A binder for this site on the DUF3223 domain-containing protein from Micrococcales faced a mixed surface: helices that set leucine and alanine beside acidic and polar side chains, flanked by strands and loops offering backbone hydrogen bonds. The chemical problem was to bury the greasy patches without stranding the polar groups. All structures and binding effects here were computed rather than measured, and may be mistaken.

Target sequence: MSITINDESFPSQKAARARAGEILHRHPLMEPITGPDLDFVLALFLQHPRAHQKAGTGLRHFVVGNSLHGPVLNFFVVRTDGTYDDFSIKQCVAAAACNTDTKELR

Starting nanobody: DVQLQESGGGLVQAGGSLRLSCAASGSTVPMRAMGWWRQAPGKEREFVARIFITGSIALADSVKGRFTISIDSAENTLALQMNRLKPEDTAVYYCFAYEDALYWGQGTQVTVSS

Predicted structure:
């Protein structure tokens, strides 16, 4: 069974995480993610089990940032009030494996 | 700013159907994504369904085969057709949309009695 994120199919969760990693490494740190990569990151984020909590009082955009606890890049939500929080790619991909719908209605 | 208004909630018997609508206003450009979260009593909000401007759709596993999400482009409204409703579908349903930020409405109550 494949995992579908933003109309891309992946044979495994590892493959989907690798795809997210490509985006992490091609964006300048702490700058808003735009263009086609935004569609993928948004699709990934919306699968997060705590997406509403991560959005807080309002979510403005996404950035790539460094983890404070290691040399690991991750996605961050930047909220409309200026606060920010990261979200787990692994949790998003695991949730997407449970929520997949590969068909377009329009 | 984008403003979202949900409608179509109500009380329905188990096995019944409801159709939720969400109208988006306050923007001159199309939403990049629209969808639904829901929050049952005593639980955190959970993803239900979303549709992208590209036509890409995702549904939560718990609603697949029962719920259908669509956009009426002429009315610029989002719809959620909910069939074969179960008591566990009882929740406040929140429309969300993403343009330049993520927006959501105040919610509409759906109550499914056994």
């Amino acid at each position: 069974m494949s995992i579908t994120i933003n109309d891309e199919s992946f044979p495994s969760q590892k493959a989907a995480r690798a795809r997210a990693g490509e985006i992490l490494h091609r964006h300048p740190l702490m700058e808003p993610i735009t263009g086609p990569d935004l569609d993928f990151v948004l699709a990934l984020f919306l699968q997060h089990p705590r997406a509403h909590q991560k959005a807080g009082t309002g979510l403005r955009h996404f950035v790539v940032g460094n983890s404070l606890h290691g040399p690991v890049l991750n996605f961050f939500v930047v909220r409309t009030d200026g606060t920010y929080d990261d979200f787990s790619i692994k949790q998003c991909v695991a949730a997407a494996a449970c929520n997949t719908d590969t068909k377009e209605l329009r | 700013d984008v403003q979202l208004q949900e409608s179509g909630g109500g009380l329905v018997q188990a096995g019944g159907s409801l159709r939720l609508s969400c109208a988006a206003s306050g923007s001159t450009v199309p939403m990049r994504a629209m969808g639904w979260w829901r929050q049952a009593p005593g639980k955190e909000r959970e993803f239900v369904a979303r549709i992208f401007i590209t036509g890409s759709i995702a549904l939560a596993d718990s609603v697949k085969g029962r719920f259908t999400i669509s956009i009426d482009s002429a009315e610029n409204t989002l719809a959620l057709q909910m069939n074969r409703l179960k008591p566990e579908d009882t929740a406040v349903y929140y429309c969300f949309a993403y343009e330049d930020a993520l927006y959501w409405g105040q919610g509409t109550q759906v109550t499914v009695s056994s």

Both chains were numbered sequentially, without an antibody scheme. Each round placed mutations in the baseline, the best nanobody so far.

Round 1 tested R50K/T54V in CDR2, where R50 rested on the target's helical L46 and T54 had no steady partner. As a variant of the baseline, it was predicted to be a weaker binder. No reliable pose emerged. Lysine kept the charge but lacked arginine's flat guanidinium, and valine removed a hydroxyl; either could have mattered.

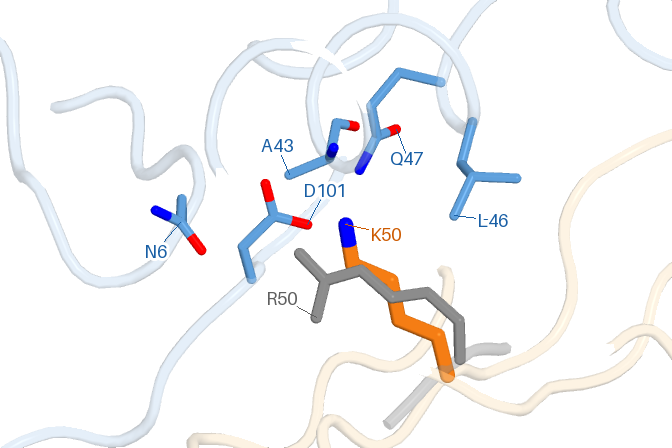
R50K near target A43, L46 and Q47, with the old side chain gray, the new one orange and target residues blue. The close-ups each come from a single predicted structure, whose polar contacts are dashed; some don't hold up in repeat predictions, and the text doesn't count them.

Round 2 combined L59N in CDR2 with F96L in CDR3. Binder L59 grazed target N99 and T100, while F96 lay against target L46. As a result of the pair, predicted affinity was lost. The binding geometry was uncertain, although removing an aromatic ring may have left L46 less well covered.

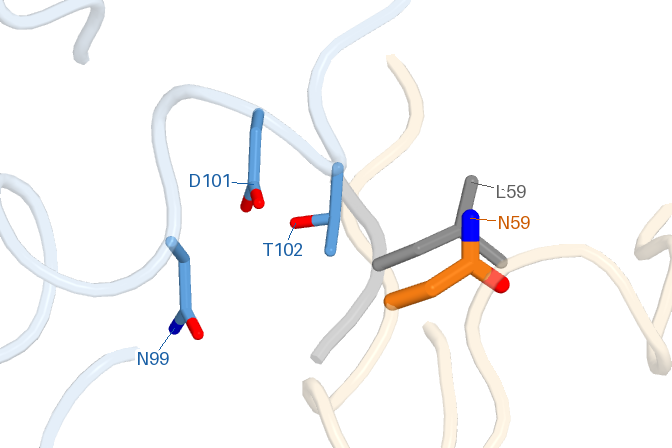
L59N near target N99, D101 and T102.

Round 3 introduced I51W/T54Y at CDR2 positions lacking steady target contacts. In simulations of the complex, the variant was predicted to bind less favorably than the baseline. It had no trustworthy pose, so crowding of the loop by the larger rings remained conjecture.

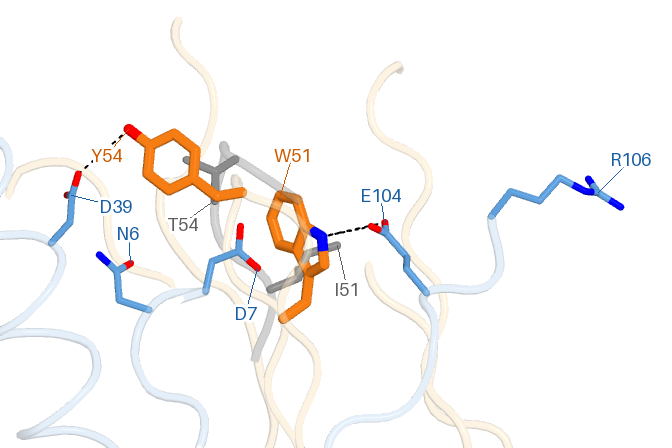
I51W/T54Y near target N6, D7 and E104.

Round 4 tested G55S/Y98D. G55 in CDR2 brushed target E104, whereas Y98 in CDR3 packed against target L42 and F62 and hydrogen-bonded to the backbone of target R60. The variant was predicted to be a much weaker binder, with no dependable pose. Aspartate probably suited that hydrophobic patch poorly, though losing glycine's flexibility could also have contributed.

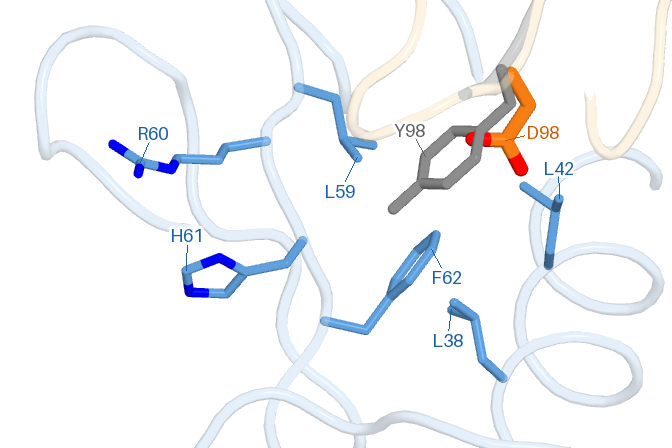
Y98D laid onto the earlier pose, near target L42, R60 and F62.

Round 5 made the single CDR2 mutation S56E, replacing a serine hydrogen-bonded to D7 in a target loop. Computed affinity fell as a result. The complex could not be placed with confidence, but a carboxylate close to acidic D7 and E104 would plausibly have been repelled.

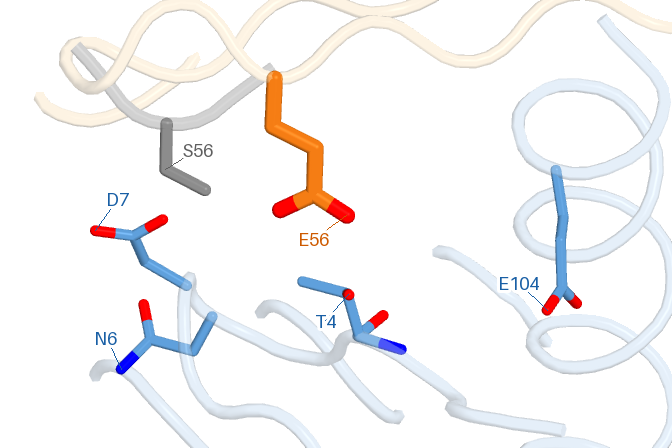
S56E near target N6, D7 and E104.

Round 6 tested R50Y/T54S, again replacing the arginine on target L46 and the threonine without a steady partner. The modelled variant bound more favorably and became the baseline. Y50 packed against L46 and hydrogen-bonded to its backbone, while S54 only skimmed target N6 and D7. Binder F52 shifted from target L42 to L46, and binder S56 lost its bond to D7. A neutral ring with a polar tip probably suited this helix better than a cation, although the mutations were not separated.

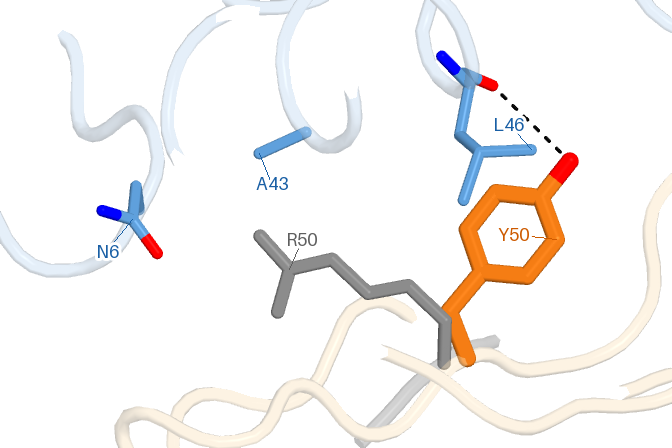
R50Y near target N6, A43 and L46.

Round 7 examined F52Y, at a CDR2 ring lying on target A43 and L46. The variant was predicted to be about as effective a binder as the baseline, which was retained. Y52 kept A43 but no longer packed on L46, and its hydroxyl found no target partner, so it apparently added nothing useful.

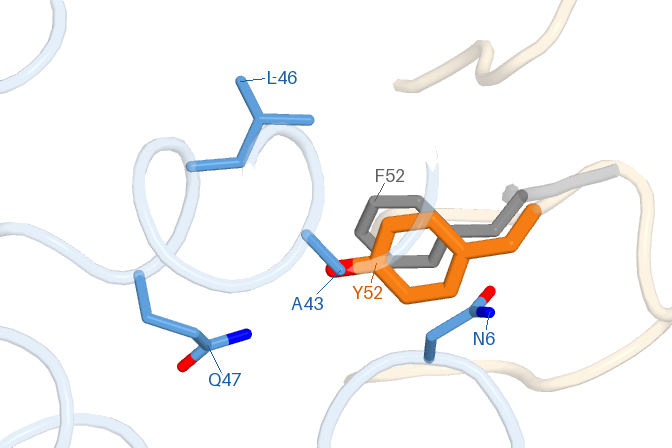
F52Y near target A43, L46 and Q47.

Round 8 tested F96Y, adding a hydroxyl to the CDR3 ring on target L46. This raised predicted affinity greatly, and the mutation was carried forward. Y96 still packed on L46 and made no hydrogen bond to the target, so its own contacts did not explain the gain. A resettled interface may have: framework W37 and F47 gained packing on target A51 and Q47, respectively, and binder Y50 moved its hydrogen bond to the backbone of target N6, though binder Y98 lost some packing.

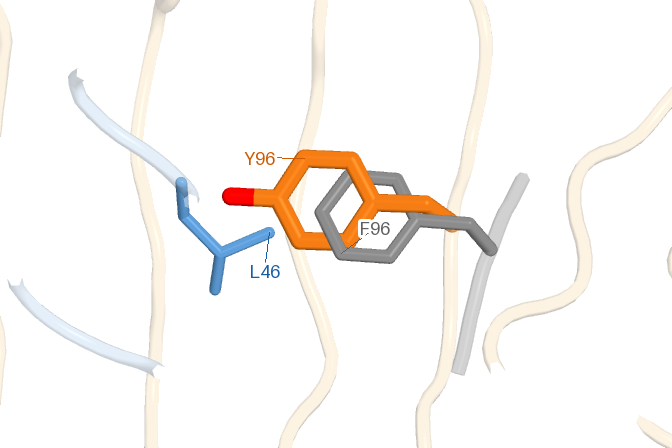
F96Y beside target L46.

Round 9 introduced S56Y in CDR2, where the serine now leaned on target N6. In simulations, the variant was predicted to bind about as favorably as the baseline, and it was not kept. Y56 hydrogen-bonded to the backbone of target T4 and N6 and covered I5, N6, D7 and D101. The cost of burying this polar surface may have offset the added contact.

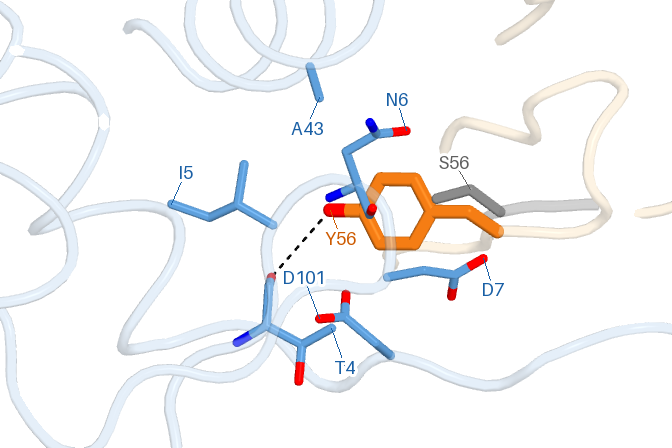
S56Y near target T4, I5, N6, D7 and D101.

Round 10 combined R32Y in CDR1 with D100E in CDR3. R32 packed on target L38 and formed a salt bridge with D39, while D100 only grazed target R60. The result was predicted to be a far weaker binder. Y32 covered L38, D39 and L42 and hydrogen-bonded to D39, and E100 remained peripheral. The likeliest reading was that a neutral hydrogen bond could not replace the charge pair, although E100 may have shared the blame.

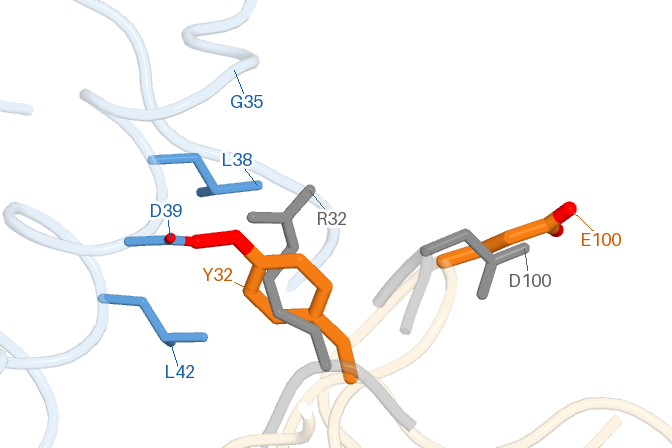
R32Y/D100E, with target L38, D39 and L42 drawn.

Round 11 tested the reversions Y50R/Y96F. Both tyrosines lay on target L46, and Y50 also reached A43, Q47 and the N6 backbone. Predicted affinity dropped sharply as a result. F96 stayed on L46, but R50 scarcely met it, and framework F47 left target Q47. This supported the joint value of the tyrosines and suggested that the retained S54 achieved little alone.

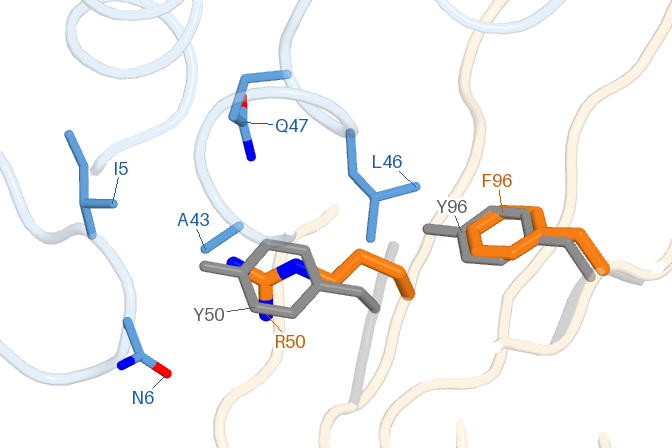
Y50R/Y96F near target N6, A43, L46 and Q47.

Round 12 introduced R32H/Y96A, replacing the CDR1 partner of target L38 and D39 and the CDR3 ring on target L46. The modelled variant bound far less favorably than the baseline and gave no credible pose. Histidine, shorter and mostly neutral, was unlikely to sustain the salt bridge, and alanine probably left a cavity.

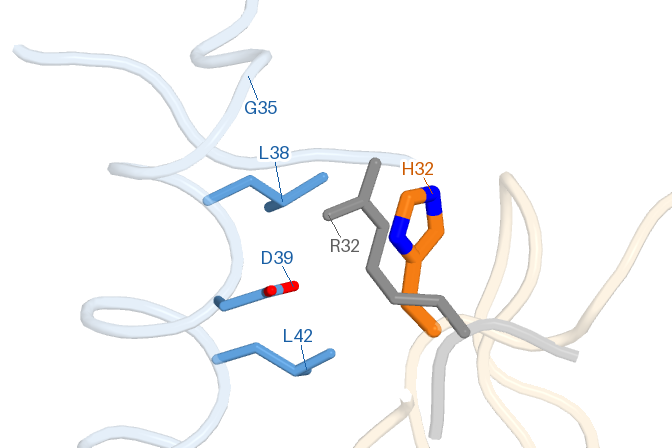
R32H laid onto the earlier pose, near target L38, D39 and L42.

Round 13 tested A33V/A101G. A33 in CDR1 lightly touched target L42, as A101 in CDR3 did target L59 and R60. The variant was predicted to be a stronger binder and became the baseline. V33 reached target L46, while G101 remained marginal. Binder R32 gained packing on target D39 and L42, and binder Y50 switched its hydrogen bond to target Q47. Valine plausibly filled space against the helix, but a more flexible CDR3 could also have helped.

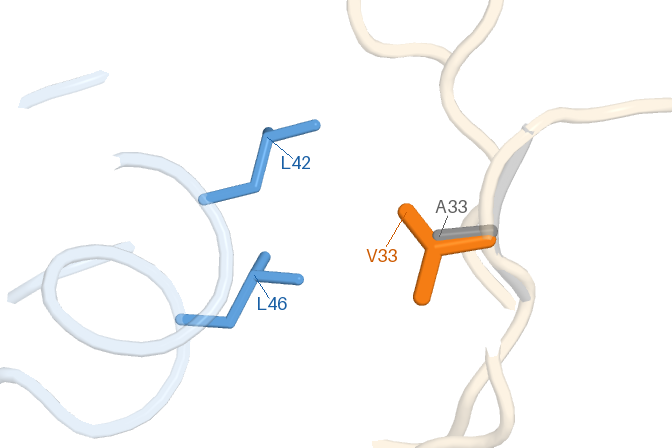
A33V beside target L42 and L46.

Round 14 made I57L/L59F in CDR2. Binder I57 and L59 paired backbone to backbone with target strand residues T102 and T100, respectively, and I57 also packed on T102. Predicted affinity was essentially neither gained nor lost, and the baseline stood. L57 had no steady contact and F59 merely brushed target N99, which suggested that the strand pairing contributed little.

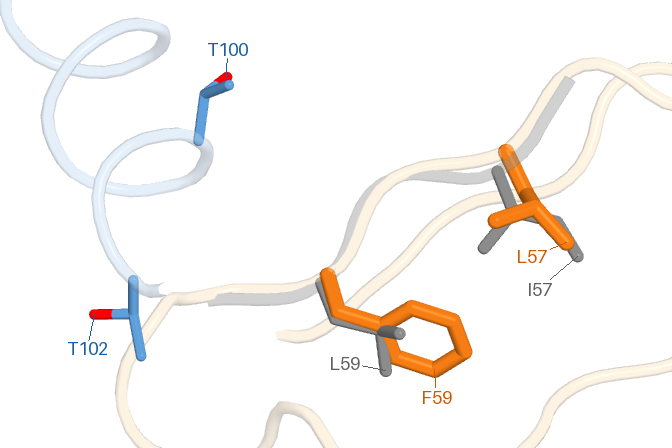
I57L/L59F near target T100 and T102.

Round 15 tested Y50R/G101A. Y50 in CDR2 covered target A43, L46 and Q47 and hydrogen-bonded to Q47, while G101 in CDR3 skirted target L59 and R60. In simulations, the variant was predicted to bind much less favorably. R50 only grazed target N6 and A43, and A101 touched as little as glycine had. Lost packing at position 50 was therefore the more likely cause.

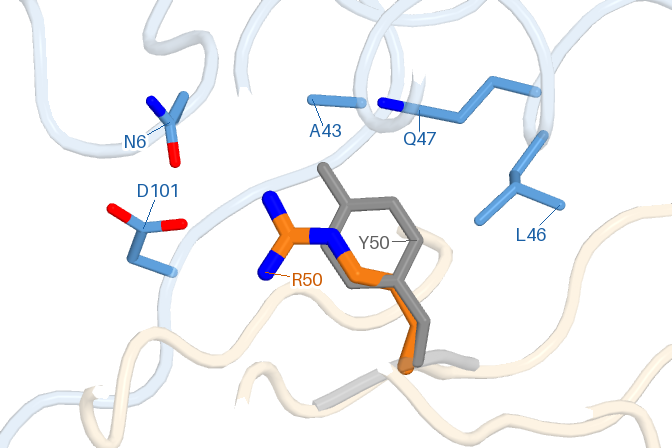
Y50R near target N6, A43, L46 and Q47.

Round 16 combined G55V with L102Y. G55 in CDR2 lay just within reach of target E104, and L102 in CDR3 packed against target L59 and paired with its backbone. The variant was predicted to be a far weaker binder, and its pose was unresolved. Valine may have strained the loop, or tyrosine may have crowded the backbone pairing.

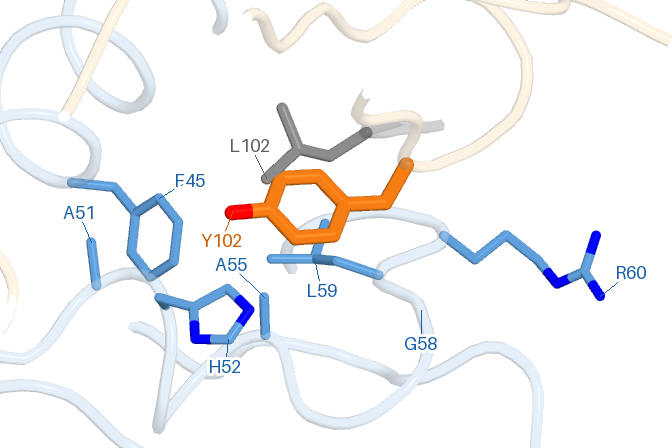
L102Y laid onto the earlier pose, near target G58, L59 and R60.

Round 17 introduced F52P/Y98S. F52 in CDR2 lay across target D39, L42 and A43, while Y98 in CDR3 packed on target L42 and F62 and bonded to the R60 backbone. As a result, computed affinity fell steeply, and no convincing pose remained. Removing both rings probably uncovered L42, and proline may also have distorted CDR2.

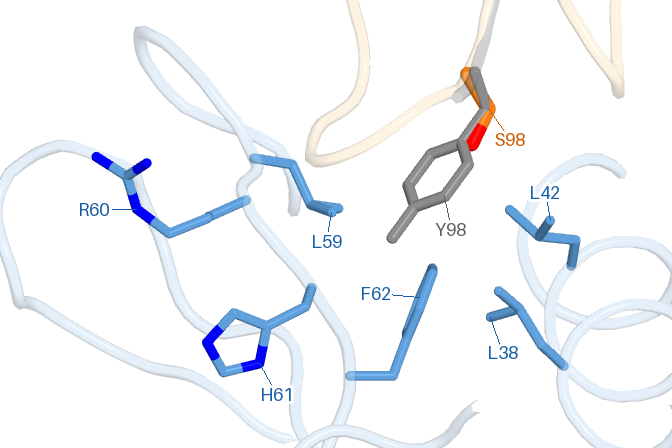
Y98S laid onto the earlier pose, near target L42, R60 and F62.

The best design overall came from round 13 and carried A33V/R50Y/T54S/F96Y/A101G. It was predicted to bind far better than the starting nanobody, with a confidently modelled interface.

Final nanobody: DVQLQESGGGLVQAGGSLRLSCAASGSTVPMRVMGWWRQAPGKEREFVAYIFISGSIALADSVKGRFTISIDSAENTLALQMNRLKPEDTAVYYCYAYEDGLYWGQGTQVTVSS

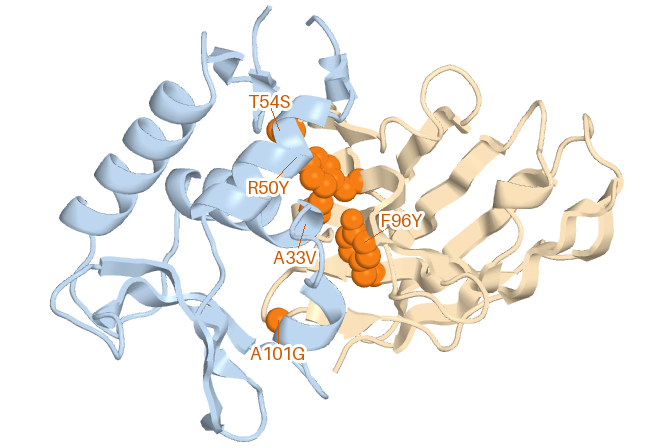
The final complex, with the target pale blue, the binder pale orange and side chains differing from the start as orange spheres.

Taken together, the predictions favored close coverage of the target helix bearing L42, A43 and L46. On the binder, this meant tyrosine at 96, the only gain traced to a single mutation, tyrosine at 50, either phenylalanine or tyrosine at 52, and probably valine at 33. They also favored keeping arginine at 32 opposite target D39, and tyrosine at 98 to cover target L42 and F62 while bonding to the R60 backbone. Binder L102 paired with target L59, and framework W37, R45 and W104 surrounded target H52, although those framework positions were never varied.

The predictions disfavored an acid at binder position 56 and, on the less certain evidence of paired mutations, a cation at 50, loss of the arginine at 32, nonaromatic residues at 96 or 98, replacement of glycine 55, and added bulk at 51, 54 or 102. Extra contact along the polar rim brought no predicted benefit. The models preferred well-fitted rings over the hydrophobic center, with the charge pair at its edge preserved.